Substitutions in a nanobody against a transporter

The target, a transporter or possibly one domain of it: MKPVKYLMLSLLGMSLHVSAQTTVDDAWVRATVPGQPSSGAFMRITSTTDSKLLSVTSPVAKNVQIHQMKMENDVMSMGPVQAVALPAGKTVVLQPEGYHVMLIDLNGQIKEGDTVPLTLTVEDATGTKETLDVQATARSLNGMPMHHKDKHGNDAMHDHGAMHDHGAMH

The starting nanobody, numbered sequentially like the target: QLQLVESGGGLVQAGGSMRLSCAASGFTLFFAAGWHRQAPGKQRELVAKIFFGFGFYDDSVKGRFTISRDNTKNTVYLQMNSLKVEDTAVYYCAAFDWSGGGSDQYWGQGTQVTVSS

Folding the sequences together gives this model.
């Protein structure tokens, strides 16, 4: 059925355009020392429609959770969340202070320069789910991506233009 | 038994330096630890925190204080330079025991820092 092949190719092209509704940039994982049981994954996520990040998985850890760290009434709190909102067209930054991905019960050491596969599940406003395969780079503190500005110049998080402001500690 | 023990406090002249230590037993300081302080008649406030190896600081101490971690000793430090009289407080170490989904925050008993003019 030759016409079906040409139609299938057109649909694949259209599907690729539709499947590009969510993009992930600057994905990285904190490298570990030997025997370290946990690490974190960080990234920038942009969706073209109102969406939410439901989950992340990775073969490098037995348990992967999305966490939020926040300050309330001068008390630091951190714990799992069920989803991260991705407002249409807005880049959401997963970073150590704020939302981030916890890699718990690591299967082995993550060395600087390793490629760490992450699989994200994103749900759009219609309830349709997509999965994204992301290759994150393992980095040490010395290999952190450079961010040229931050409101307050924090040494860890204002890599490459991501905004981070700890004035909320007051 | 889960414990945090602070040490290194004492009396110091303004402009001087001091290092506080916080040793953990019964859990590992991998993810999050911090230093808080409470001056007489004031509420406890966060001074510095360390999270995935990144240090974060209250504006009042930024550039003067440095938080760090020695994973081999399960110890967190607060290096305090250019000390001011307003830094006088009891300093408390806090950490999370994150060993499987818990969010328990633990506190030490505190160490006194007194900065004289």
């Amino acid at each position: 059925m030759k016409p079906v092949k040409y139609l299938m190719l057109s649909l694949l092209g259209m599907s690729l355009h539709v499947s590009a509704q969510t993009t992930v940039d600057d994905a990285w994982v904190r490298a570990t020392v030997p025997g370290q049981p946990s690490s974190g994954a960080f990234m920038r996520i942009t969706s073209t429609t109102d969406s939410k990040l439901l989950s992340v998985t990775s073969p490098v850890a037995k348990n992967v959770q999305i966490h939020q760290m926040k300050m309330e009434n001068d008390v630091m709190s951190m714990g799992p969340v069920q989803a991260v909102a991705l407002p249409a067209g807005k880049t959401v930054v997963l970073q150590p202070e704020g939302y981030h991905v916890m890699l718990i019960d690591l299967n082995g050491q993550i060395k600087e320069g390793d490629t760490v596969p992450l699989t994200l599940t994103v749900e759009d406003a219609t309830g349709t789910k997509e999965t994204l395969d992301v290759q994150a780079t393992a980095r040490s503190l010395n290999g952190m991506p450079m961010h040229h500005k931050d409101k307050h110049g924090n040494d860890a998080m204002h890599d490459h233009g991501a905004m981070h402001d700890h004035g909320a500690m007051h | 038994q889960l414990q945090l023990v602070e040490s290194g406090g004492g009396l110091v002249q303004a402009g001087g330096s001091m290092r506080l230590s916080c040793a953990a037993s019964g859990f590992t300081l991998f993810f999050a630890a911090g230093w808080h302080r409470q001056a007489p008649g004031k509420q406890r406030e966060l001074v510095a925190k360390i999270f995935f190896g990144f240090g974060f600081y209250d504006d009042s101490v930024k550039g003067r204080f440095t938080i760090s971690r020695d994973n081999t000793k399960n110890t967190v430090y607060l290096q305090m330079n250019s000390l001011k009289v307003e830094d006088t407080a009891v300093y408390y170490c806090a950490a999370f025991d994150w060993s499987g989904g818990g969010s328990d925050q633990y506190w030490g008993q505190g160490t006194q820092v007194t900065v004289s003019s």

All structures and binding effects described here were predicted by computation, and none was measured in a laboratory.

1. Phe56→Tyr, in CDR2, was neither favored nor disfavored by the calculation. Both rings lay against target Glu97. The nanobody shifted, gaining a hydrogen bond from its Gln105 to the backbone of target Met76 but bringing its Arg69 near the like-charged target Arg30, effects that may have offset each other. The starting design remained the parent, the best design so far and the basis of the next trial.

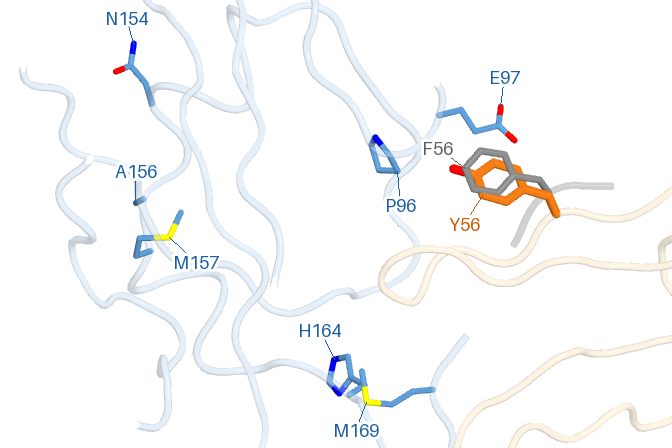
Phe56→Tyr near target Pro96 and Glu97, with the old side chain gray, the new one orange and target residues blue. Throughout, dashed lines are the polar contacts of just the one model drawn; some don't hold up in repeat predictions, and the text doesn't count them.

2. Gly101→Leu, in CDR3, left the prediction about level and was not kept. The glycine had only grazed target Pro80, and the leucine found no lasting partner. A hydrophobic side chain generally adds little unless it has a surface to cover.

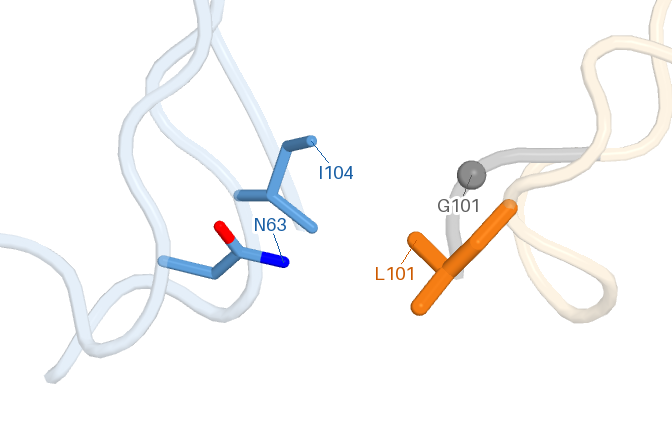
Gly101→Leu with target Asn63 and Ile104.

3. Phe52→Trp/Trp98→Thr/Gln105→Met drew no clear preference from the calculation, so the parent stood. In the parent, CDR2 Phe52 nestled among target Ser39, Gly40, Phe42, His100 and Met102. In CDR3, Trp98 met target His67 and Met78, while Gln105 brushed target Val75 and Met76. The variant could not be placed reliably, so contacts could not explain the tie.

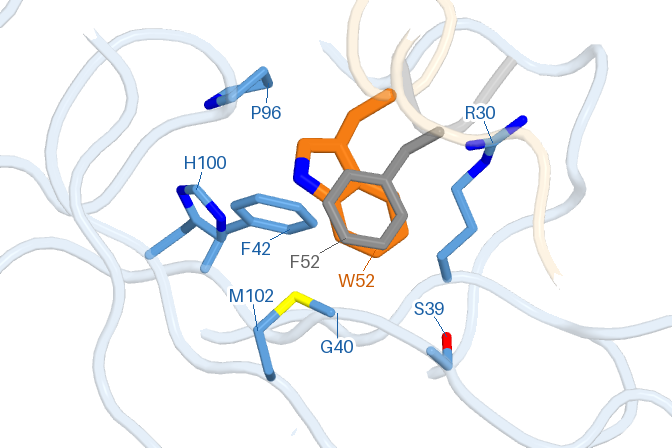
Phe52→Trp with target Arg30, Phe42, His100 and Met102.

4. Lys49→Arg/Tyr57→Arg, both in CDR2, came out about even with the parent and was set aside. Arg49 preserved the lysine's salt bridge to target Glu97, while its packing moved from target Met76 to Met71. Neither residue at binder position 57 made steady contact. Either positive side chain seemed able to serve at position 49.

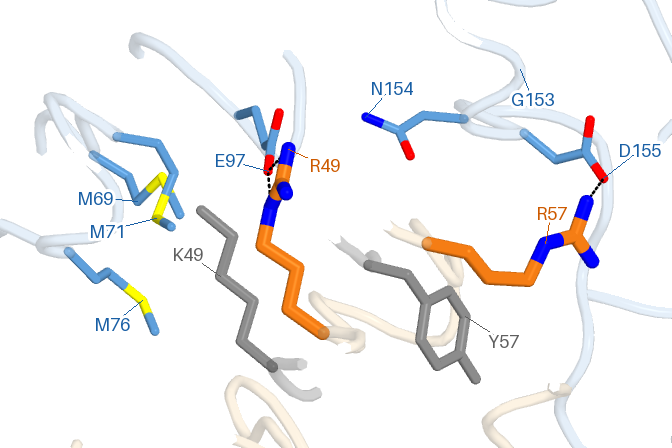
Lys49→Arg/Tyr57→Arg with target Met71, Met76 and Glu97.

5. Phe51→Glu/Ser103→Pro was disfavored by the calculation and dropped. CDR2 Phe51 had rested on target Met69, Met78, Pro96 and His100, whereas CDR3 Ser103 scarcely reached target Met78. The variant had no dependable modelled position. A carboxylate may have been costly in that largely nonpolar patch near target Glu97, but proline could also have distorted CDR3.

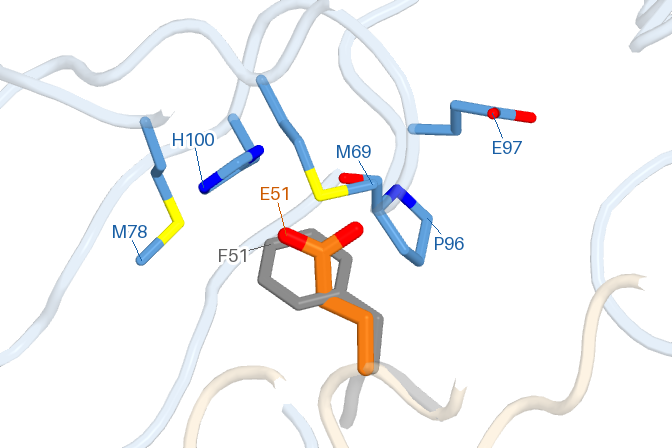
Phe51→Glu, laid onto the parent's pose, with target Met69, Met78, Pro96, Glu97 and His100.

6. Leu29→Asp/Gln105→Leu was favored by the calculation and became the parent. In CDR1, Leu29 had lacked a steady partner, but Asp29 lay against target Pro37 and hydrogen-bonded to target Ser38. Leu105 turned the glutamine's glancing touch into packing on target Met76, which the binder's framework His36 also reached as the pose moved. Each substitution made chemical sense, one pairing an acceptor with a polar residue and the other a hydrocarbon with methionine, but their contributions were not separated.

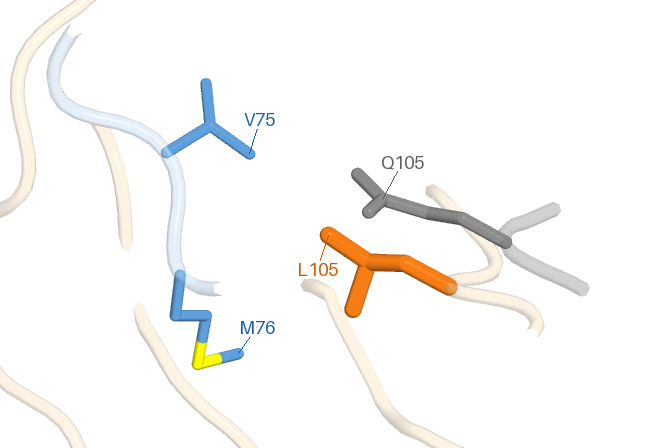
Gln105→Leu with target Val75 and Met76.

7. Trp98→Leu was strongly favored and was carried forward. The tryptophan had spread across target His67, Met78, Met102 and Ile104, and the leucine kept only Met102. As the nanobody resettled, however, its His36 gained a hydrogen bond to the backbone of target Met76, and its Phe52 reached target Pro96. The bulky indole had perhaps hindered the seating of the rest of the interface, despite its own broad contact.

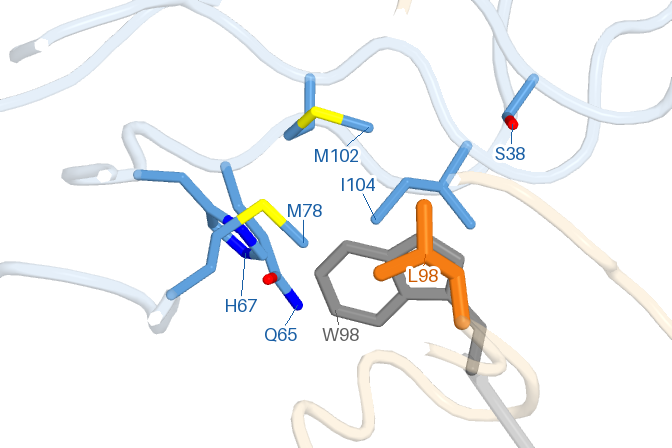
Trp98→Leu with target His67, Met78, Met102 and Ile104.

8. Ala95→Met, at the base of CDR3, was disfavored, and the alanine stayed. It had lightly touched target Met76, while the longer methionine made no stable contact. Binder His36 lost its hydrogen bond to the target Met76 backbone, and binder Phe51 left target Glu97. The added bulk probably displaced its neighbors without supplying anything in return.

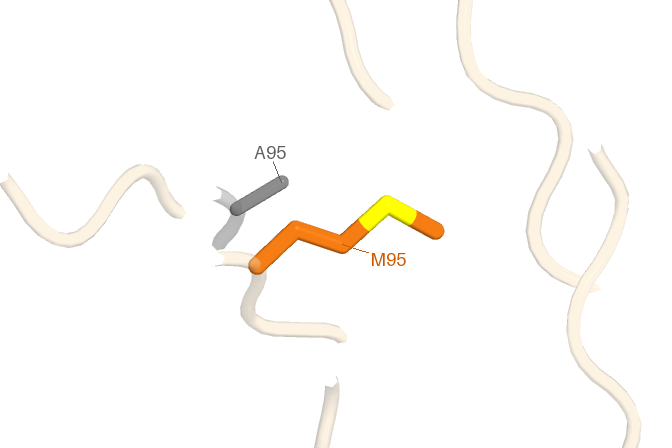
Ala95→Met, with no target residue close enough to be drawn.

9. Gly53→Tyr/Phe96→Ile/Ser103→Val was strongly disfavored by the calculation and discarded. CDR3 Phe96 had lain along target Met76, Ser77 and Met78, of which isoleucine retained only Met78. Tyr53 made only marginal contacts, like the glycine, and Val103 met target Pro80. Other contacts rearranged, with binder Phe52 leaving target Pro96. Losing a flat ring over the target strand was a plausible cause, although replacing a flexible CDR2 glycine might also have mattered.

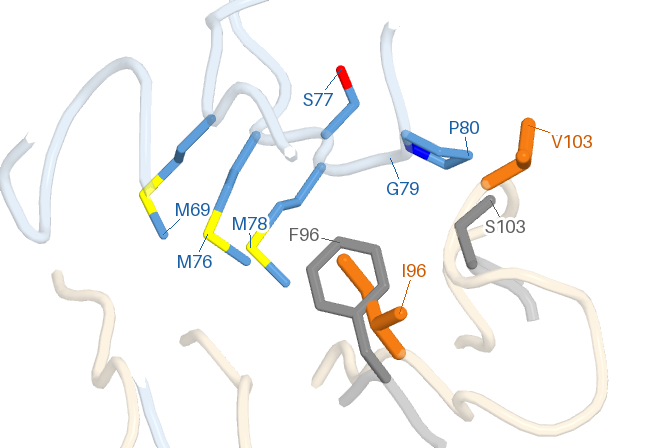
Phe96→Ile/Ser103→Val with target Met76, Ser77, Met78 and Pro80.

10. Phe56→Tyr/Ser103→Leu made no appreciable difference to the calculation, and the parent was retained. Leu103 settled on target His67 and Met78, where serine had offered little, but Tyr56 kept only target Glu97 and gave up Pro96. The hydrogen bond from binder His36 moved from the backbone of target Met76 to that of Asp74. Gains and losses appeared to balance.

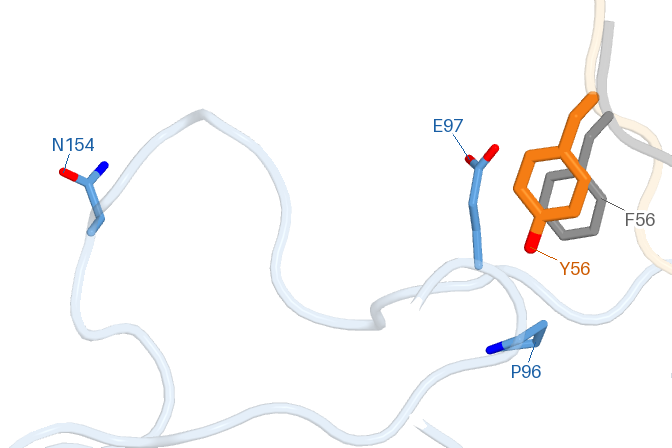
Phe56→Tyr with target Pro96, Glu97 and Asn154.

11. Phe56→Tyr/Gly101→Leu/Ser103→Val was neither favored nor disfavored and was not adopted. Tyr56 again lacked the contact with target Pro96, Leu101 again found no partner, and Val103 leaned on target Met78. Binder His36 lost its hydrogen bond to target Met76 without an overall penalty, suggesting that this bond alone did not account for trials 7 and 8.

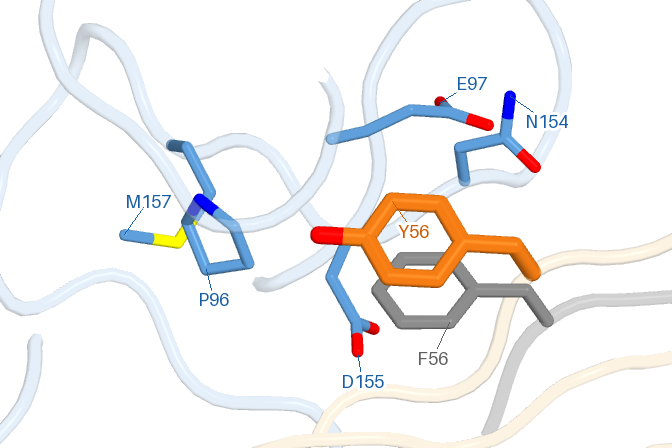
Phe56→Tyr with target Pro96, Glu97 and Met157.

12. Asp29→Gln/Phe31→Ser/Phe96→Thr was disfavored, leaving the parent in place. Gln29 stayed on target Pro37 but hydrogen-bonded to target Asp105 instead of Ser38. CDR1 Phe31 had covered target Met78 and Met102, and Phe96 the target strand from Met76 to Met78; their small polar replacements hardly reached the surface. Reduced hydrophobic cover was a likely explanation, though no single substitution could be blamed.

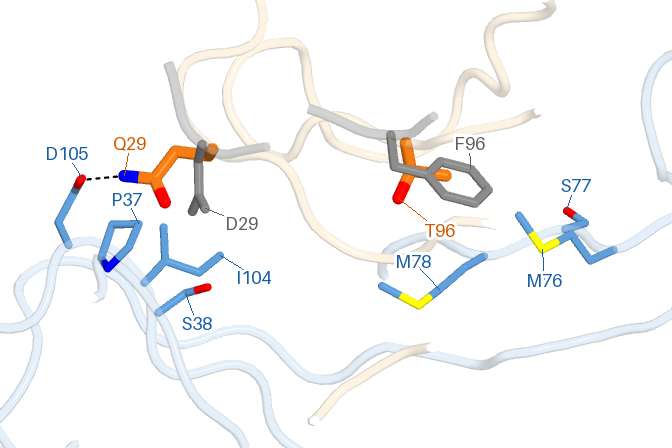
Asp29→Gln/Phe96→Thr with target Pro37, Ser38, Met76, Met78 and Asp105.

13. Phe54→Leu/Phe56→His/Gly101→Tyr was disfavored by the calculation and went no further. CDR2 Phe54 had contacted target Trp28, Pro96 and Leu141, but leucine reached only Leu141. His56 merely skimmed target Glu97, where phenylalanine had engaged both Pro96 and Glu97. Tyr101, like the glycine, only grazed target Gln65. The thinner packing pointed to the CDR2 substitutions, without distinguishing between them.

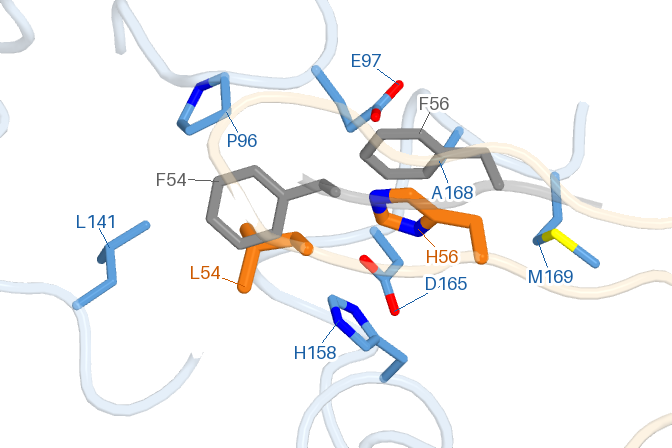
Phe54→Leu/Phe56→His with target Pro96, Glu97 and Leu141.

14. Phe52→Leu was essentially neutral in the calculation and was not kept. Leucine preserved the backbone hydrogen bond to target Arg30 and the contact with Ser39, but lost target Gly40, Phe42, Pro96, His100 and Met102. Binder Phe51 meanwhile gained target Met78 and His100, and binder Lys49 gained target Met69. These neighbors may have compensated for a ring that had looked indispensable.

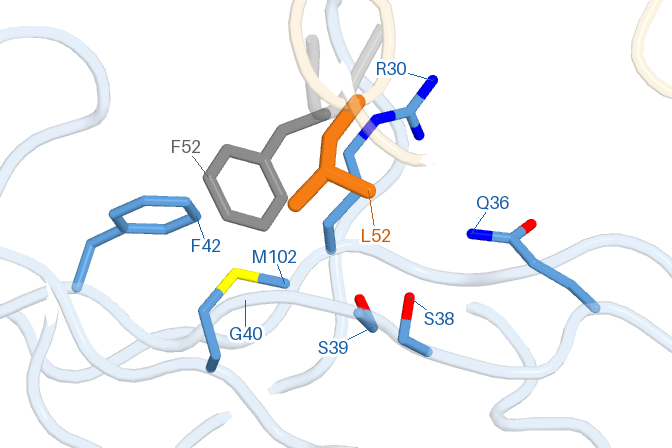
Phe52→Leu with target Arg30, Ser39, Gly40, Phe42 and Met102.

15. Phe51→Ile/Ser103→Val/Asp104→Asn was favored by the calculation and became the parent. Ile51 held target Met69 and Pro96 while releasing Glu97, Val103 fitted against target Met78, and binder Phe96 extended its contact to target Met69. Asn104 removed a negative charge but, like the aspartate, had no steady partner. A closer fit around the methionines was a reasonable inference. Val103 could not take the credit alone, having also appeared in a neutral variant and a strongly disfavored one.

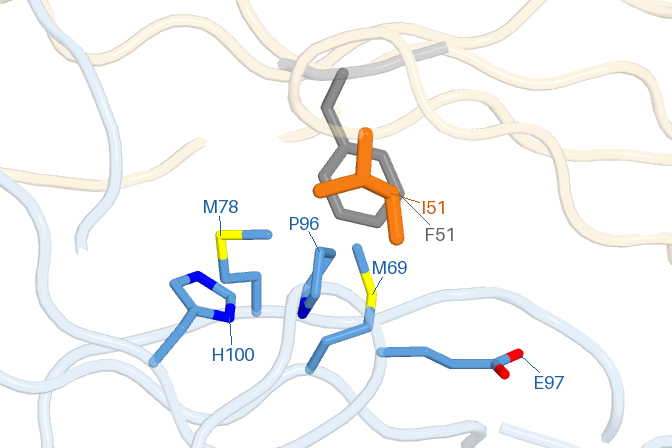
Phe51→Ile with target Met69, Met78, Pro96 and Glu97.

16. Phe31→Glu left the calculation indifferent, so the phenylalanine remained. Glutamate exchanged the ring's packing on target Met78 and Met102 for a hydrogen bond to target Gln36. Binder Ala32 picked up target Met78, while binder Leu98 lost target Ile104. Position 31 apparently lay within reach of both polar and nonpolar partners.

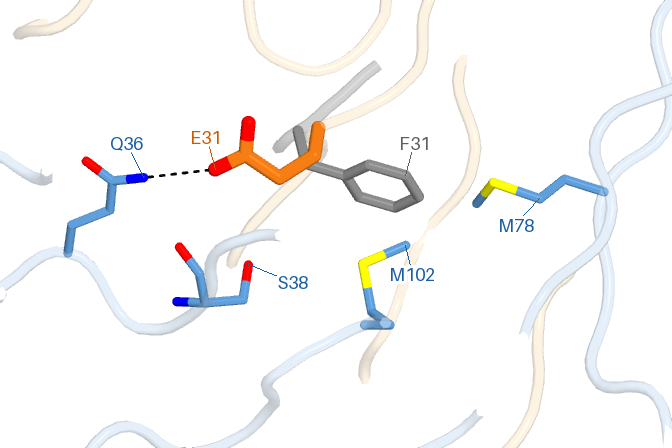
Phe31→Glu with target Gln36, Ser38, Met78 and Met102.

The best design overall came from trial 15 and carried Leu29→Asp/Phe51→Ile/Trp98→Leu/Ser103→Val/Asp104→Asn/Gln105→Leu. The calculation strongly favored it over the start, and its interface was predicted with moderate confidence.

Its sequence: QLQLVESGGGLVQAGGSMRLSCAASGFTDFFAAGWHRQAPGKQRELVAKIIFGFGFYDDSVKGRFTISRDNTKNTVYLQMNSLKVEDTAVYYCAAFDLSGGGVNLYWGQGTQVTVSS

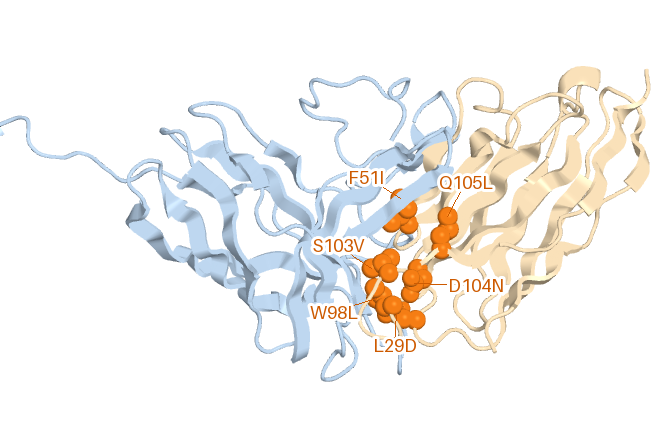
The whole final complex, with the target pale blue, the binder pale orange and side chains that differ from the start as orange spheres.

For this target, the predictions favored well-fitted hydrophobic cover of a methionine-rich surface. The clearest preference was for leucine over tryptophan at binder position 98, against target Met102 and Ile104. Aliphatic residues at binder positions 51, 103 and 105 arrived in favored combinations, as did Asp29, which hydrogen-bonded to target Ser38, although Leu105 was no longer a main contact in the final model. The best design kept aromatic Phe96 along target Met76 to Met78, Phe54 and Phe56 around target Pro96, and a positive charge at position 49 facing target Glu97. Its framework also took part, with His36, Leu46 and Trp107 on target Met76, Met71 and Val75, respectively.

Binder position 52 accepted phenylalanine or leucine, both keeping the backbone hydrogen bond to target Arg30, and position 31 accepted phenylalanine or glutamate. Enlarging Gly101 brought no predicted benefit. The predictions argued against methionine in place of the small Ala95. Less certainly, because these changes came in combinations, they also argued against a negative charge at position 51 and against giving up the phenylalanines at 54, 56 and 96.